The target was SCAN domain-containing protein 3, or the portion of it given below. Its binding site was a mostly helical surface mixing hydrophobic and polar side chains, bordered by loops, one of them near the amino terminus.

Target sequence: MGLHDNLISSKNDIAYLVDLYKLFNDVCLQLQGDGLNLIKTKCSVAAFVSKLVLYKKNIGRREFNNFPYLSTVSFKHDDLLVYYQHLENLHRDFKELFQDILNMDIPDWVLDPFSQQGIIPVRRRTNRTDYK

The starting design was a minibinder of 78 residues folded into three helices.

Starting sequence: MFKMKNVDTMNIEELEEYIKEVKEEVAELYGDDGDGFSKDLLMDIFDEFEYDIKKIDNEAALLFYKARLKFFLYLLNQ

Computed backbone of the complex, before any changes:
Amino acid sequence: MGLHDNLISSKNDIAYLVDLYKLFNDVCLQLQGDGLNLIKTKCSVAAFVSKLVLYKKNIGRREFNNFPYLSTVSFKHDDLLVYYQHLENLHRDFKELFQDILNMDIPDWVLDPFSQQGIIPVRRRTNRTDYK
Amino acid sequence: MFKMKNVDTMNIEELEEYIKEVKEEVAELYGDDGDGFSKDLLMDIFDEFEYDIKKIDNEAALLFYKARLKFFLYLLNQ
Repeated sequence: MGLHDNLISSKNDIAYLVDLYKLFNDVCLQLQGDGLNLIKTKCSVAAFVSKLVLYKKNIGRREFNNFPYLSTVSFKHDDLLVYYQHLENLHRDFKELFQDILNMDIPDWVLDPFSQQGIIPVRRRTNRTDYK
Repeated sequence: MFKMKNVDTMNIEELEEYIKEVKEEVAELYGDDGDGFSKDLLMDIFDEFEYDIKKIDNEAALLFYKARLKFFLYLLNQ
């Protein structure tokens, strides 16, 4: 089996792969460590999913701010179409994979610390996010 | 091409072993292509996967790690 038959053997495909890998770095770091809670997790994942749409649009417009290695190599128009489609598929797959956390309801008291005004007991019967 | 395994069902220990296996297979596949720059970049990424897996301490991080690994390997194996 020769590497010459592998799609990723071209320099531009490797550059795209490396650039894309590095774009995951910030969200990976945000999902680590002692300060993580459910709200931060939702925000980090949601932000990344939104960034995937931005990265796709930028590839389609030939804007490589987020793809520095790719910007330094030669590539064909058809390669950009492949990367565009890959980012679209990636966005769809990540939305599905994380749909439970992305669709999570955030209780009012988490969003508005003053929402307890007019609420009688500290121990409410209303559903709260018990992220703890 | 290297053999793809089902990452979704793996625990941390299985992921560590799989990443090591794939890293070795990719190193052999790229060893004779004459472009050491591409091989070095890919090996650095596998080293980062091996480092990052030791830091996973929650389900969201694990899901994200697995998803990142799956798309990386899928694209690499194309």

Every structure and binding outcome here came from computation, and nothing was measured. Each design was made from, and compared with, the best one so far, called the reference. Changes always refer to binder residues.

## Design 1: positions 68 and 76

Together, p.Arg68Leu and p.Leu76Tyr were predicted to be strongly deleterious. In helix 3, Arg68 had lain against target Tyr21, Phe24 and Cys28, hydrogen-bonding to Asn25 and the Tyr21 backbone. Leu76 had touched target Ile8 and Leu17. A leucine side chain cannot replace arginine's hydrogen bonds, but the new complex was too uncertain to interpret, and neither change could be singled out.

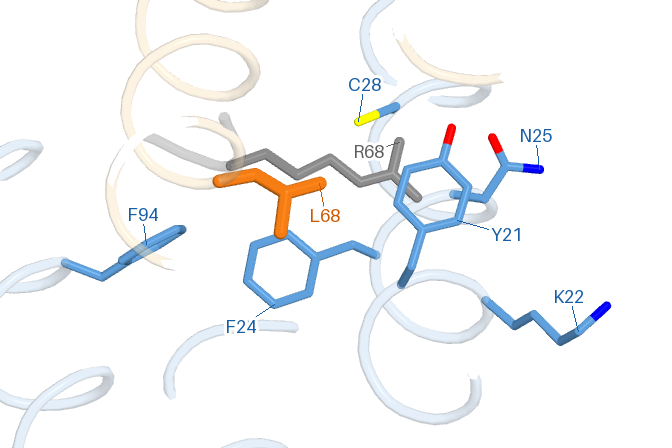
The p.Arg68Leu change near target Tyr21, Phe24, Asn25 and Cys28, with the old side chain gray, the new one orange and target residues blue. These views use one predicted model apiece and draw its polar contacts as dashes; a bond that most other predictions lack is treated as absent in the text.

## Design 2: positions 33 and 41

The pair p.Asp33Glu and p.Leu41Ala was predicted to be highly deleterious. Position 33 made no lasting contact with the target as either acid. Leu41, in helix 2, had rested on target Val18, whereas alanine only grazed Ile14 and Val18. The shorter side chain probably left this hydrophobic patch poorly covered.

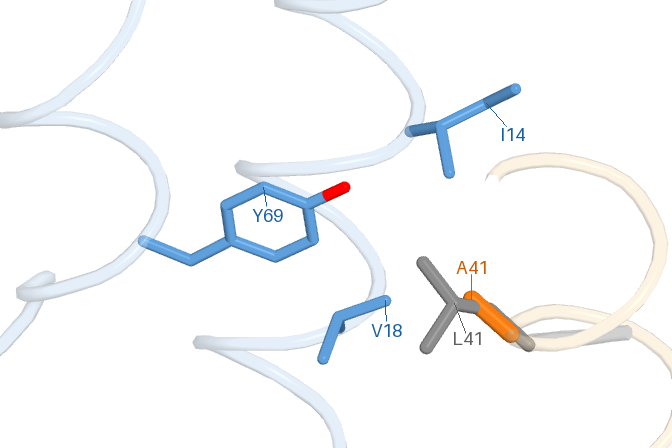
The p.Leu41Ala change beside target Ile14, Val18 and Tyr69.

## Design 3: positions 29, 45 and 63

Combining p.Leu29Val, p.Ile45Lys and p.Leu63Met had a strongly deleterious predicted effect. Leu29 had touched target Leu3, Ile45 had covered target Val18 and Tyr21, and Leu63 had met target Leu97 and Phe98. No reliable arrangement emerged for the variant. Burying a lysine charge at position 45 was a plausible cause, though not an isolated one.

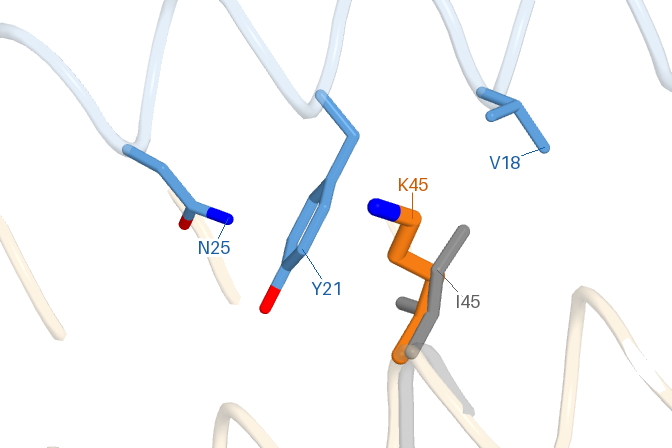
The p.Ile45Lys change near target Val18, Tyr21 and Asn25.

## Design 4: positions 41, 49 and 76

The changes p.Leu41Ala, p.Phe49Tyr and p.Leu76Val were predicted to be very deleterious. Ala41 again hardly reached the target, while Tyr49 preserved phenylalanine's contact with target Tyr21. Val76 kept target Ile8, forming a backbone hydrogen bond with it, but lost Leu17. Binder Glu48 also lost its hydrogen bond to target Tyr21. Shortening two leucines probably loosened the hydrophobic packing.

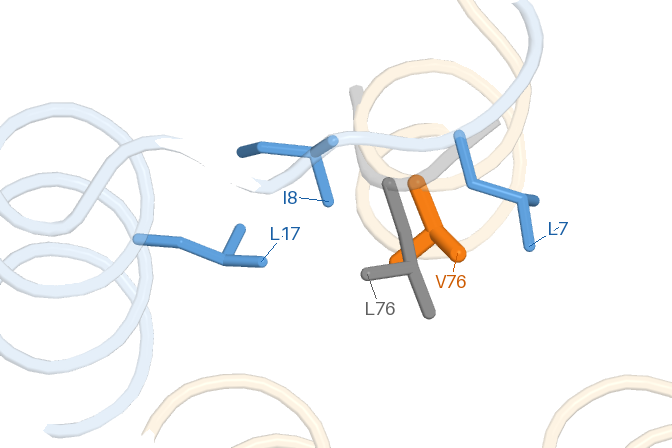
The p.Leu76Val change beside target Leu7, Ile8 and Leu17.

## Design 5: positions 64, 67 and 71

The changes p.Phe64Leu, p.Ala67Phe and p.Phe71Tyr were predicted to be beneficial. All lay in helix 3. Leu64 retained target Phe24, Val27, Cys28, Leu31 and Phe94, giving up Phe48 and Phe98. Ala67 had touched only target Phe94, but phenylalanine also reached Phe24, Leu90, Asp93 and Leu97. Tyr71 kept target Leu90, added Asn89, and contacted and hydrogen-bonded to His86 and Asp93.

The ring at 67 apparently filled space that alanine had left empty, while tyrosine suited a more polar neighborhood. Credit belonged to the three changes jointly, and this design became the reference.

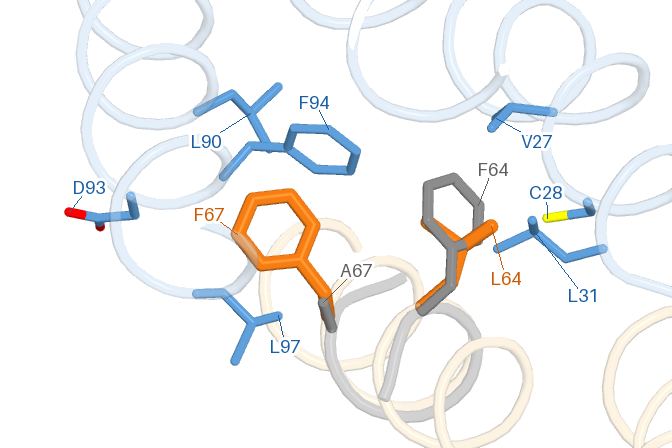
The p.Phe64Leu and p.Ala67Phe changes among target Val27, Cys28, Leu31, Leu90, Phe94 and Leu97.

## Design 6: positions 2 and 29

Introducing p.Phe2Ile and p.Leu29Tyr was predicted to be beneficial. In the reference, neither position held a persistent target contact. Ile2, in the binder's opening loop, now touched target Leu7. Tyr29, in helix 1, lay against target Asn6 and Leu7 and hydrogen-bonded to the Leu7 backbone.

Loops expose backbone groups that helices satisfy internally, so a ring tipped with a hydroxyl plausibly suited this spot. Both changes were carried forward in the new reference.

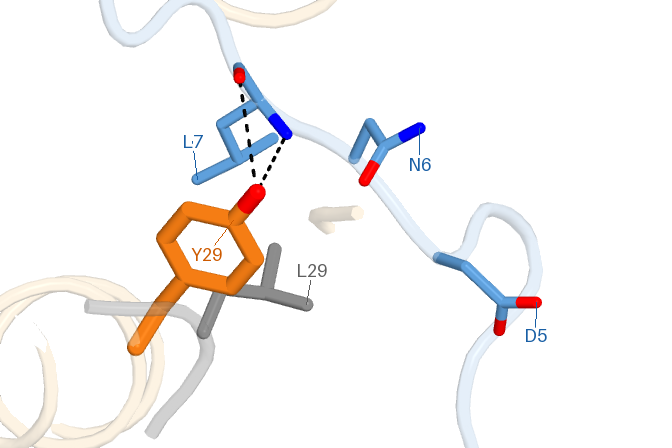
The p.Leu29Tyr change beside target Asp5, Asn6 and Leu7.

## Design 7: positions 1, 2 and 38

For p.Met1Glu, p.Ile2Val and p.Ser38Met, the predicted effect was deleterious. Glu1 only brushed target His4, where methionine had packed, and Val2 no longer held target Leu7. Met38 added target Lys11 to serine's contact with Ile14, but the salt bridge from binder Asp35 to that lysine disappeared. The added contact apparently did not offset these losses.

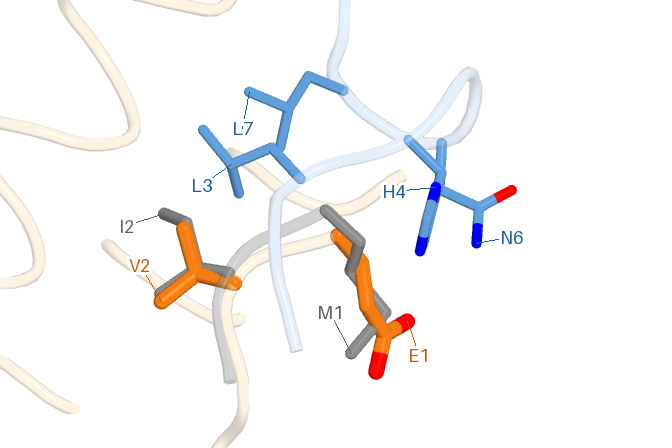
The p.Met1Glu and p.Ile2Val changes near target Leu3, His4, Asn6 and Leu7.

## Design 8: positions 63 and 76

The combination of p.Leu63Lys and p.Leu76Tyr was predicted to be deleterious. Lys63 preserved contact with target Leu97 and Phe98 and added a hydrogen bond to the Leu97 backbone. Tyr76 still touched target Leu7 and Ile8, but lost Leu17 and the backbone hydrogen bond with Ile8. Binder Ile2 lost target Leu7, and Tyr29 its hydrogen bond there, suggesting that the bulky ring disturbed the target loop.

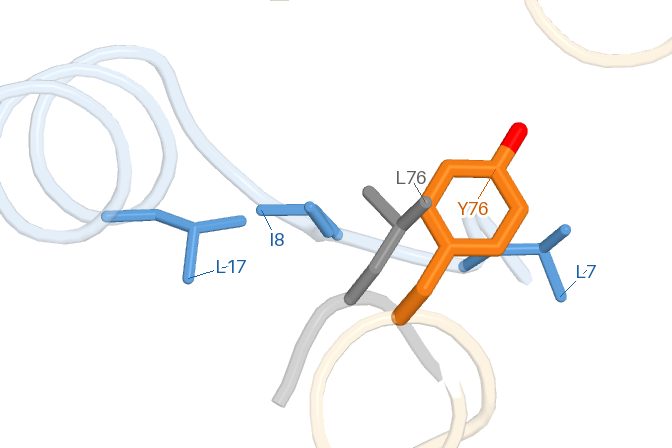
The p.Leu76Tyr change beside target Leu7, Ile8 and Leu17.

## Design 9: positions 52, 75 and 76

A strongly deleterious effect was predicted for p.Asp52Asn, p.Leu75Phe and p.Leu76Tyr. Asn52 hydrogen-bonded to target Tyr21, which aspartate had merely skimmed. Phe75 extended leucine's contacts with target Leu17 and His86 to Ile8, Asp13, Tyr16, Val82 and Tyr83. However, Tyr76 again lost target Leu17 and the Ile8 backbone bond, and binder Tyr29 lost its hydrogen bond. Adjacent rings may have crowded this end of helix 3; a larger footprint did not guarantee a better fit.

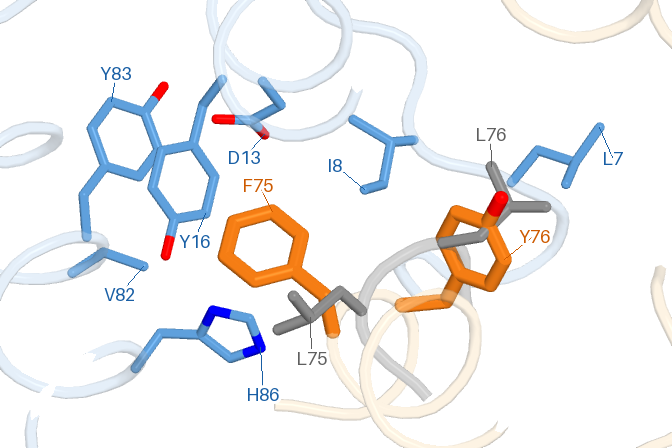
The p.Leu75Phe and p.Leu76Tyr changes among target Leu7, Ile8, Asp13, Tyr16, Tyr83 and His86.

## Design 10: positions 37, 41 and 78

Taken together, p.Phe37Leu, p.Leu41Val and p.Gln78Ser were predicted to be neutral, and the reference was retained. Leu37 gave up phenylalanine's contacts with target Lys11 and Ile14. Val41 lost target Tyr69 but stayed on Val18, and position 78 remained marginal to the interface. The ring at 37 thus seemed dispensable, and valine, unlike alanine, seemed large enough at 41.

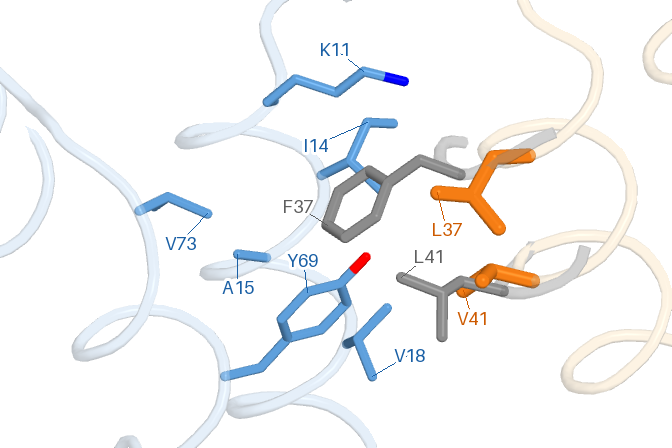
The p.Leu41Val and p.Phe37Leu changes near target Lys11, Ile14, Val18 and Tyr69.

## Design 11: positions 30, 37 and 45

The set p.Tyr30Ala, p.Phe37Asp and p.Ile45Trp was predicted to be highly deleterious. Tyr30 had covered target Leu7 and Ile8 and hydrogen-bonded to the Ile8 backbone, all of which alanine lost. Asp37 left target Lys11 and Ile14, while Trp45 kept target Tyr21 but not Val18. Binder Ile2 and Tyr29 also loosened their hold on target Leu7, so the loop contacts appeared to depend on one another.

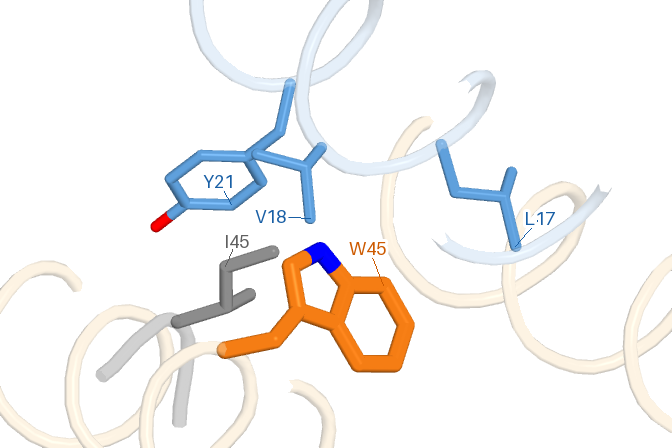
The p.Ile45Trp change beside target Leu17, Val18 and Tyr21.

## Design 12: positions 52 and 63

With p.Asp52Asn and p.Leu63Lys, the predicted result was neutral, leaving the reference in place. Asn52, like aspartate, scarcely met target Tyr21. Lys63 kept target Leu97 and Phe98 and bonded to the Leu97 backbone, its hydrocarbon stem presumably standing in for leucine. This tolerance pointed to Tyr76 as the likelier problem in design 8, and to the paired rings in design 9.

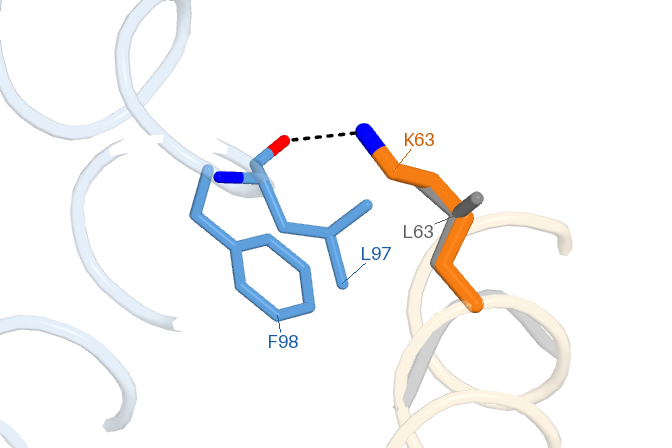
The p.Leu63Lys change beside target Leu97 and Phe98.

## Design 13: positions 3 and 68

Pairing p.Lys3Ser with p.Arg68Gln was predicted to be strongly deleterious. Ser3 lost lysine's contact with target Leu3. Gln68 still touched target Tyr21 and Phe24 and bonded to the Tyr21 backbone, but lost Cys28 and the hydrogen bond to Asn25. Binder Asp57 also came close to target Asp34, a like charge. Glutamine probably lacked the reach to do all that arginine had done.

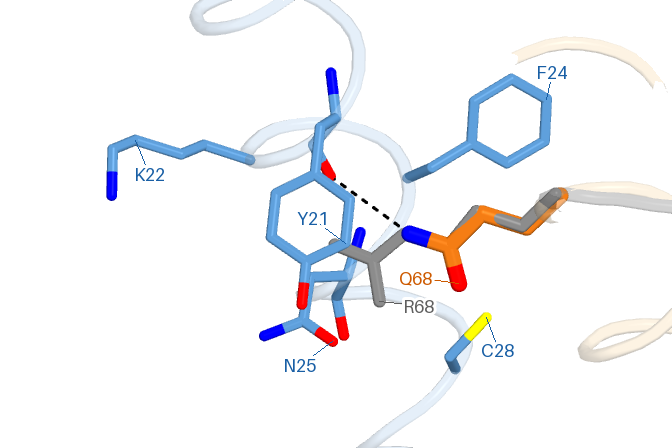
The p.Arg68Gln change among target Tyr21, Phe24, Asn25 and Cys28.

## Design 14: positions 29 and 76

The changes p.Tyr29Phe and p.Leu76Tyr were predicted to be very deleterious. Without the hydroxyl, Phe29 could not bond to the target Leu7 backbone, and its packing against the loop vanished too. Tyr76 retained only target Ile8, and binder Tyr30 lost target Leu7. The result was consistent with an anchoring role for the hydroxyl, although the change at 76 confounded the comparison.

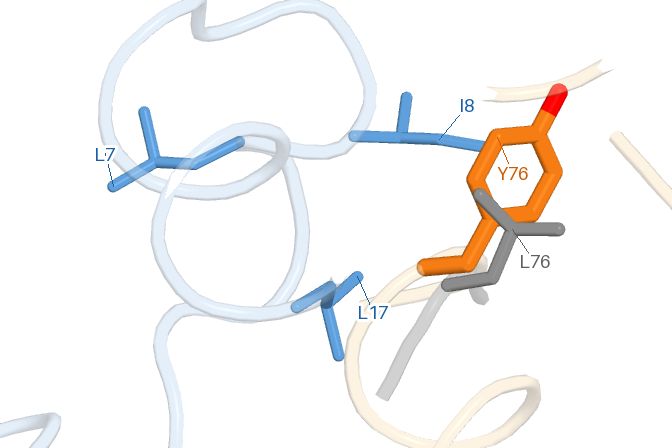
The p.Leu76Tyr change near target Leu7, Ile8 and Leu17.

## Design 15: positions 52 and 64

For p.Asp52Ser with p.Leu64Lys, the prediction was strongly deleterious. Ser52 lost only a faint contact with target Tyr21. Leu64 had nestled among target Phe24, Val27, Cys28, Leu31, Phe94 and Phe98, whereas lysine lay against Gln32 and Leu36, with the whole binder repositioned. Burying a charge in a hydrophobic pocket is costly, which probably explained why lysine was tolerated at 63 but apparently not at 64.

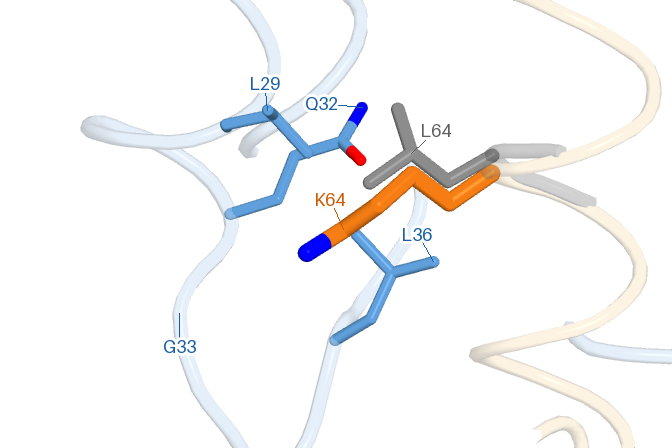
The p.Leu64Lys change near target Gln32, Gly33 and Leu36, with the old binder laid onto the new pose.

## Design 16: positions 1, 55 and 58

Jointly, p.Met1Thr, p.Lys55Leu and p.Asn58Trp were predicted to be highly deleterious. Thr1 left target His4. Lys55 had touched target Gln32, and Asn58, in the loop before helix 3, had hydrogen-bonded to the target Leu31 backbone. Neither replacement held a contact, and the binder settled differently. The polar originals may have helped to position this edge of the interface.

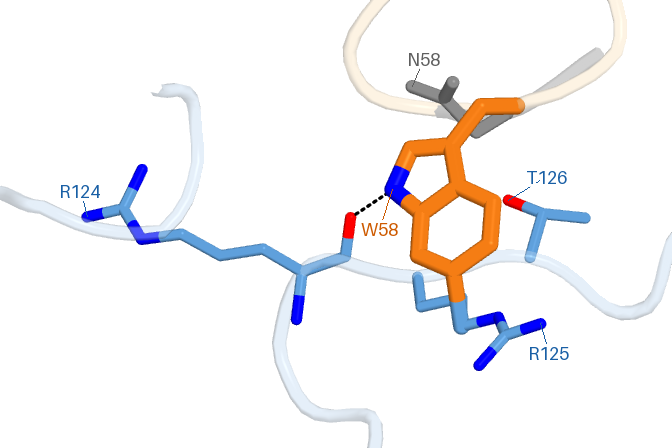
The p.Asn58Trp change with target Arg124, Arg125 and Thr126, and the old binder laid onto the new pose.

## Design 17: positions 1, 63 and 76

The changes p.Met1Asn, p.Leu63Trp and p.Leu76Met had a deleterious predicted effect. Asn1 lost target His4, and Met76 kept only a glancing contact with target Ile8. Trp63 exchanged target Leu97 and Phe98 for Leu38, Thr41, Met104 and Trp109 as the binder moved, and binder Glu48 lost target Tyr21. The large ring may have favored another patch at the expense of the original fit.

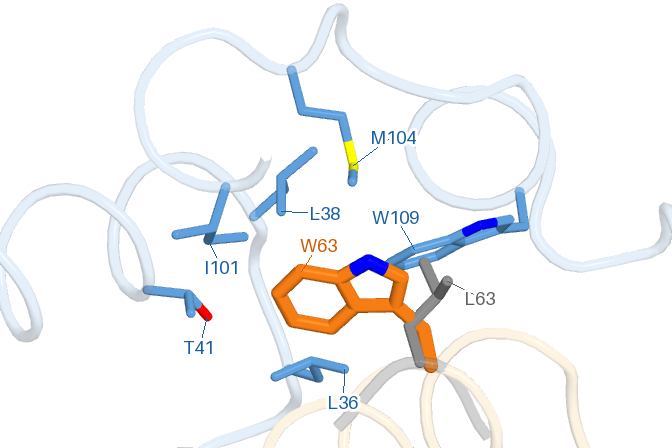
The p.Leu63Trp change near target Leu38, Thr41, Met104 and Trp109, with the old binder laid onto the new pose.

## Design 18: positions 68 and 71

Making p.Arg68Glu and p.Tyr71Met was predicted to be strongly deleterious. Glu68 touched target Tyr21 and Phe24 but lost Cys28 and arginine's hydrogen bonds. In the reference, Tyr71 had bonded to the backbone of target His86 and Leu90; methionine offered only packing, against Leu20, Phe24 and Leu90. Losing polar anchors at both positions was the probable cause.

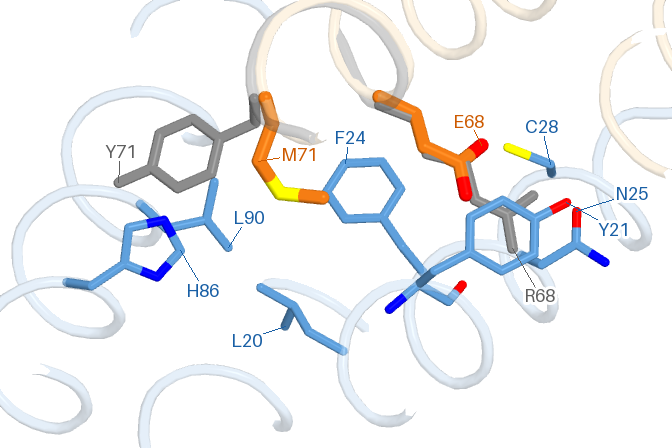
The p.Arg68Glu and p.Tyr71Met changes among target Tyr21, Phe24, Asn25, His86 and Leu90.

## Design 19: positions 41 and 75

The pair p.Leu41Trp and p.Leu75Val was predicted to be very deleterious. Trp41 kept target Val18 and Tyr69 and added Ile14 and Ala15, while Val75 kept target Leu17 and His86 and added Asp13. Binder Phe37 lost target Ile14, and binder Asp52 replaced Glu48 in bonding to target Tyr21. Tryptophan may have been too bulky, but the contacts did not explain so large an effect.

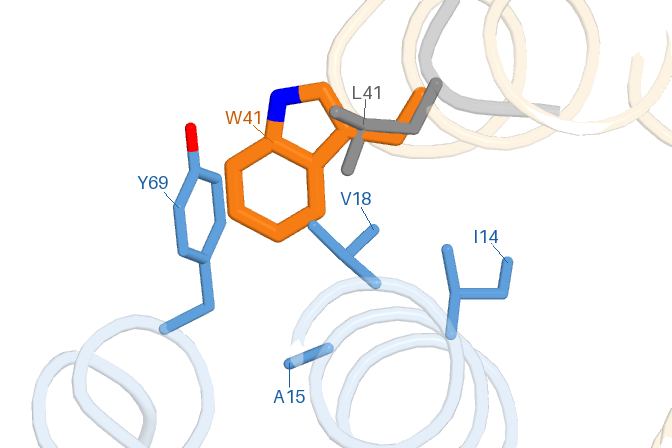
The p.Leu41Trp change beside target Ile14, Ala15, Val18 and Tyr69.

## The resulting binder

Design 6 was the best overall, carrying p.Phe2Ile, p.Leu29Tyr, p.Phe64Leu, p.Ala67Phe and p.Phe71Tyr. It was predicted to be a large improvement on the start, with a confidently modelled interface.

Final sequence: MIKMKNVDTMNIEELEEYIKEVKEEVAEYYGDDGDGFSKDLLMDIFDEFEYDIKKIDNEAALLLYKFRLKYFLYLLNQ

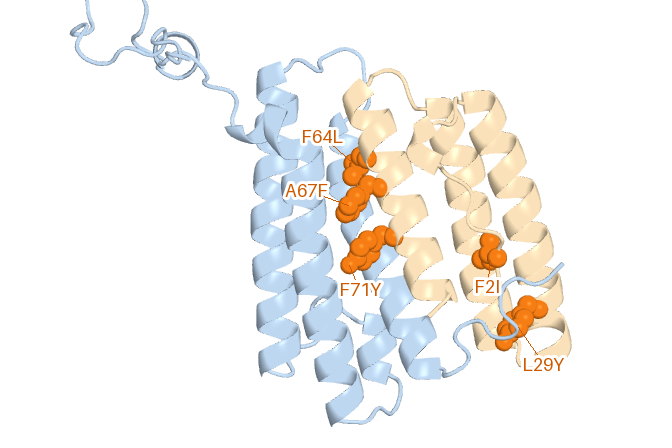
The whole final complex, with the target pale blue, the binder pale orange and side chains that differ from the start as orange spheres.

## What the target favored

Because changes came in groups, preferences at single positions remained inferences. In helix 3, the predictions favored leucine at 64 and phenylalanine at 67 for the hydrophobic surface around target Phe24 and Phe94. They favored Arg68 for reaching target Tyr21 and Asn25, and Tyr71 for bonding near target His86 and Leu90.

For the target loop around Leu7 and Ile8, the predictions favored Ile2, the hydrogen-bonding rings of Tyr29 and Tyr30, and Leu76, with Leu75 beside it on target Leu17. In helix 2, they favored medium aliphatic side chains against target Val18, namely leucine or valine at 41 and isoleucine at 45. Polar Lys55 and Asn58 suited the edge near target Leu31 and Gln32, while positions 37, 52, 63 and 78 tolerated some substitution.

The predictions argued against charge at 45 or 64, replacement of Arg68 or the loop-binding tyrosines, alanine at 41, and large rings at 41, 45, 63 or 76.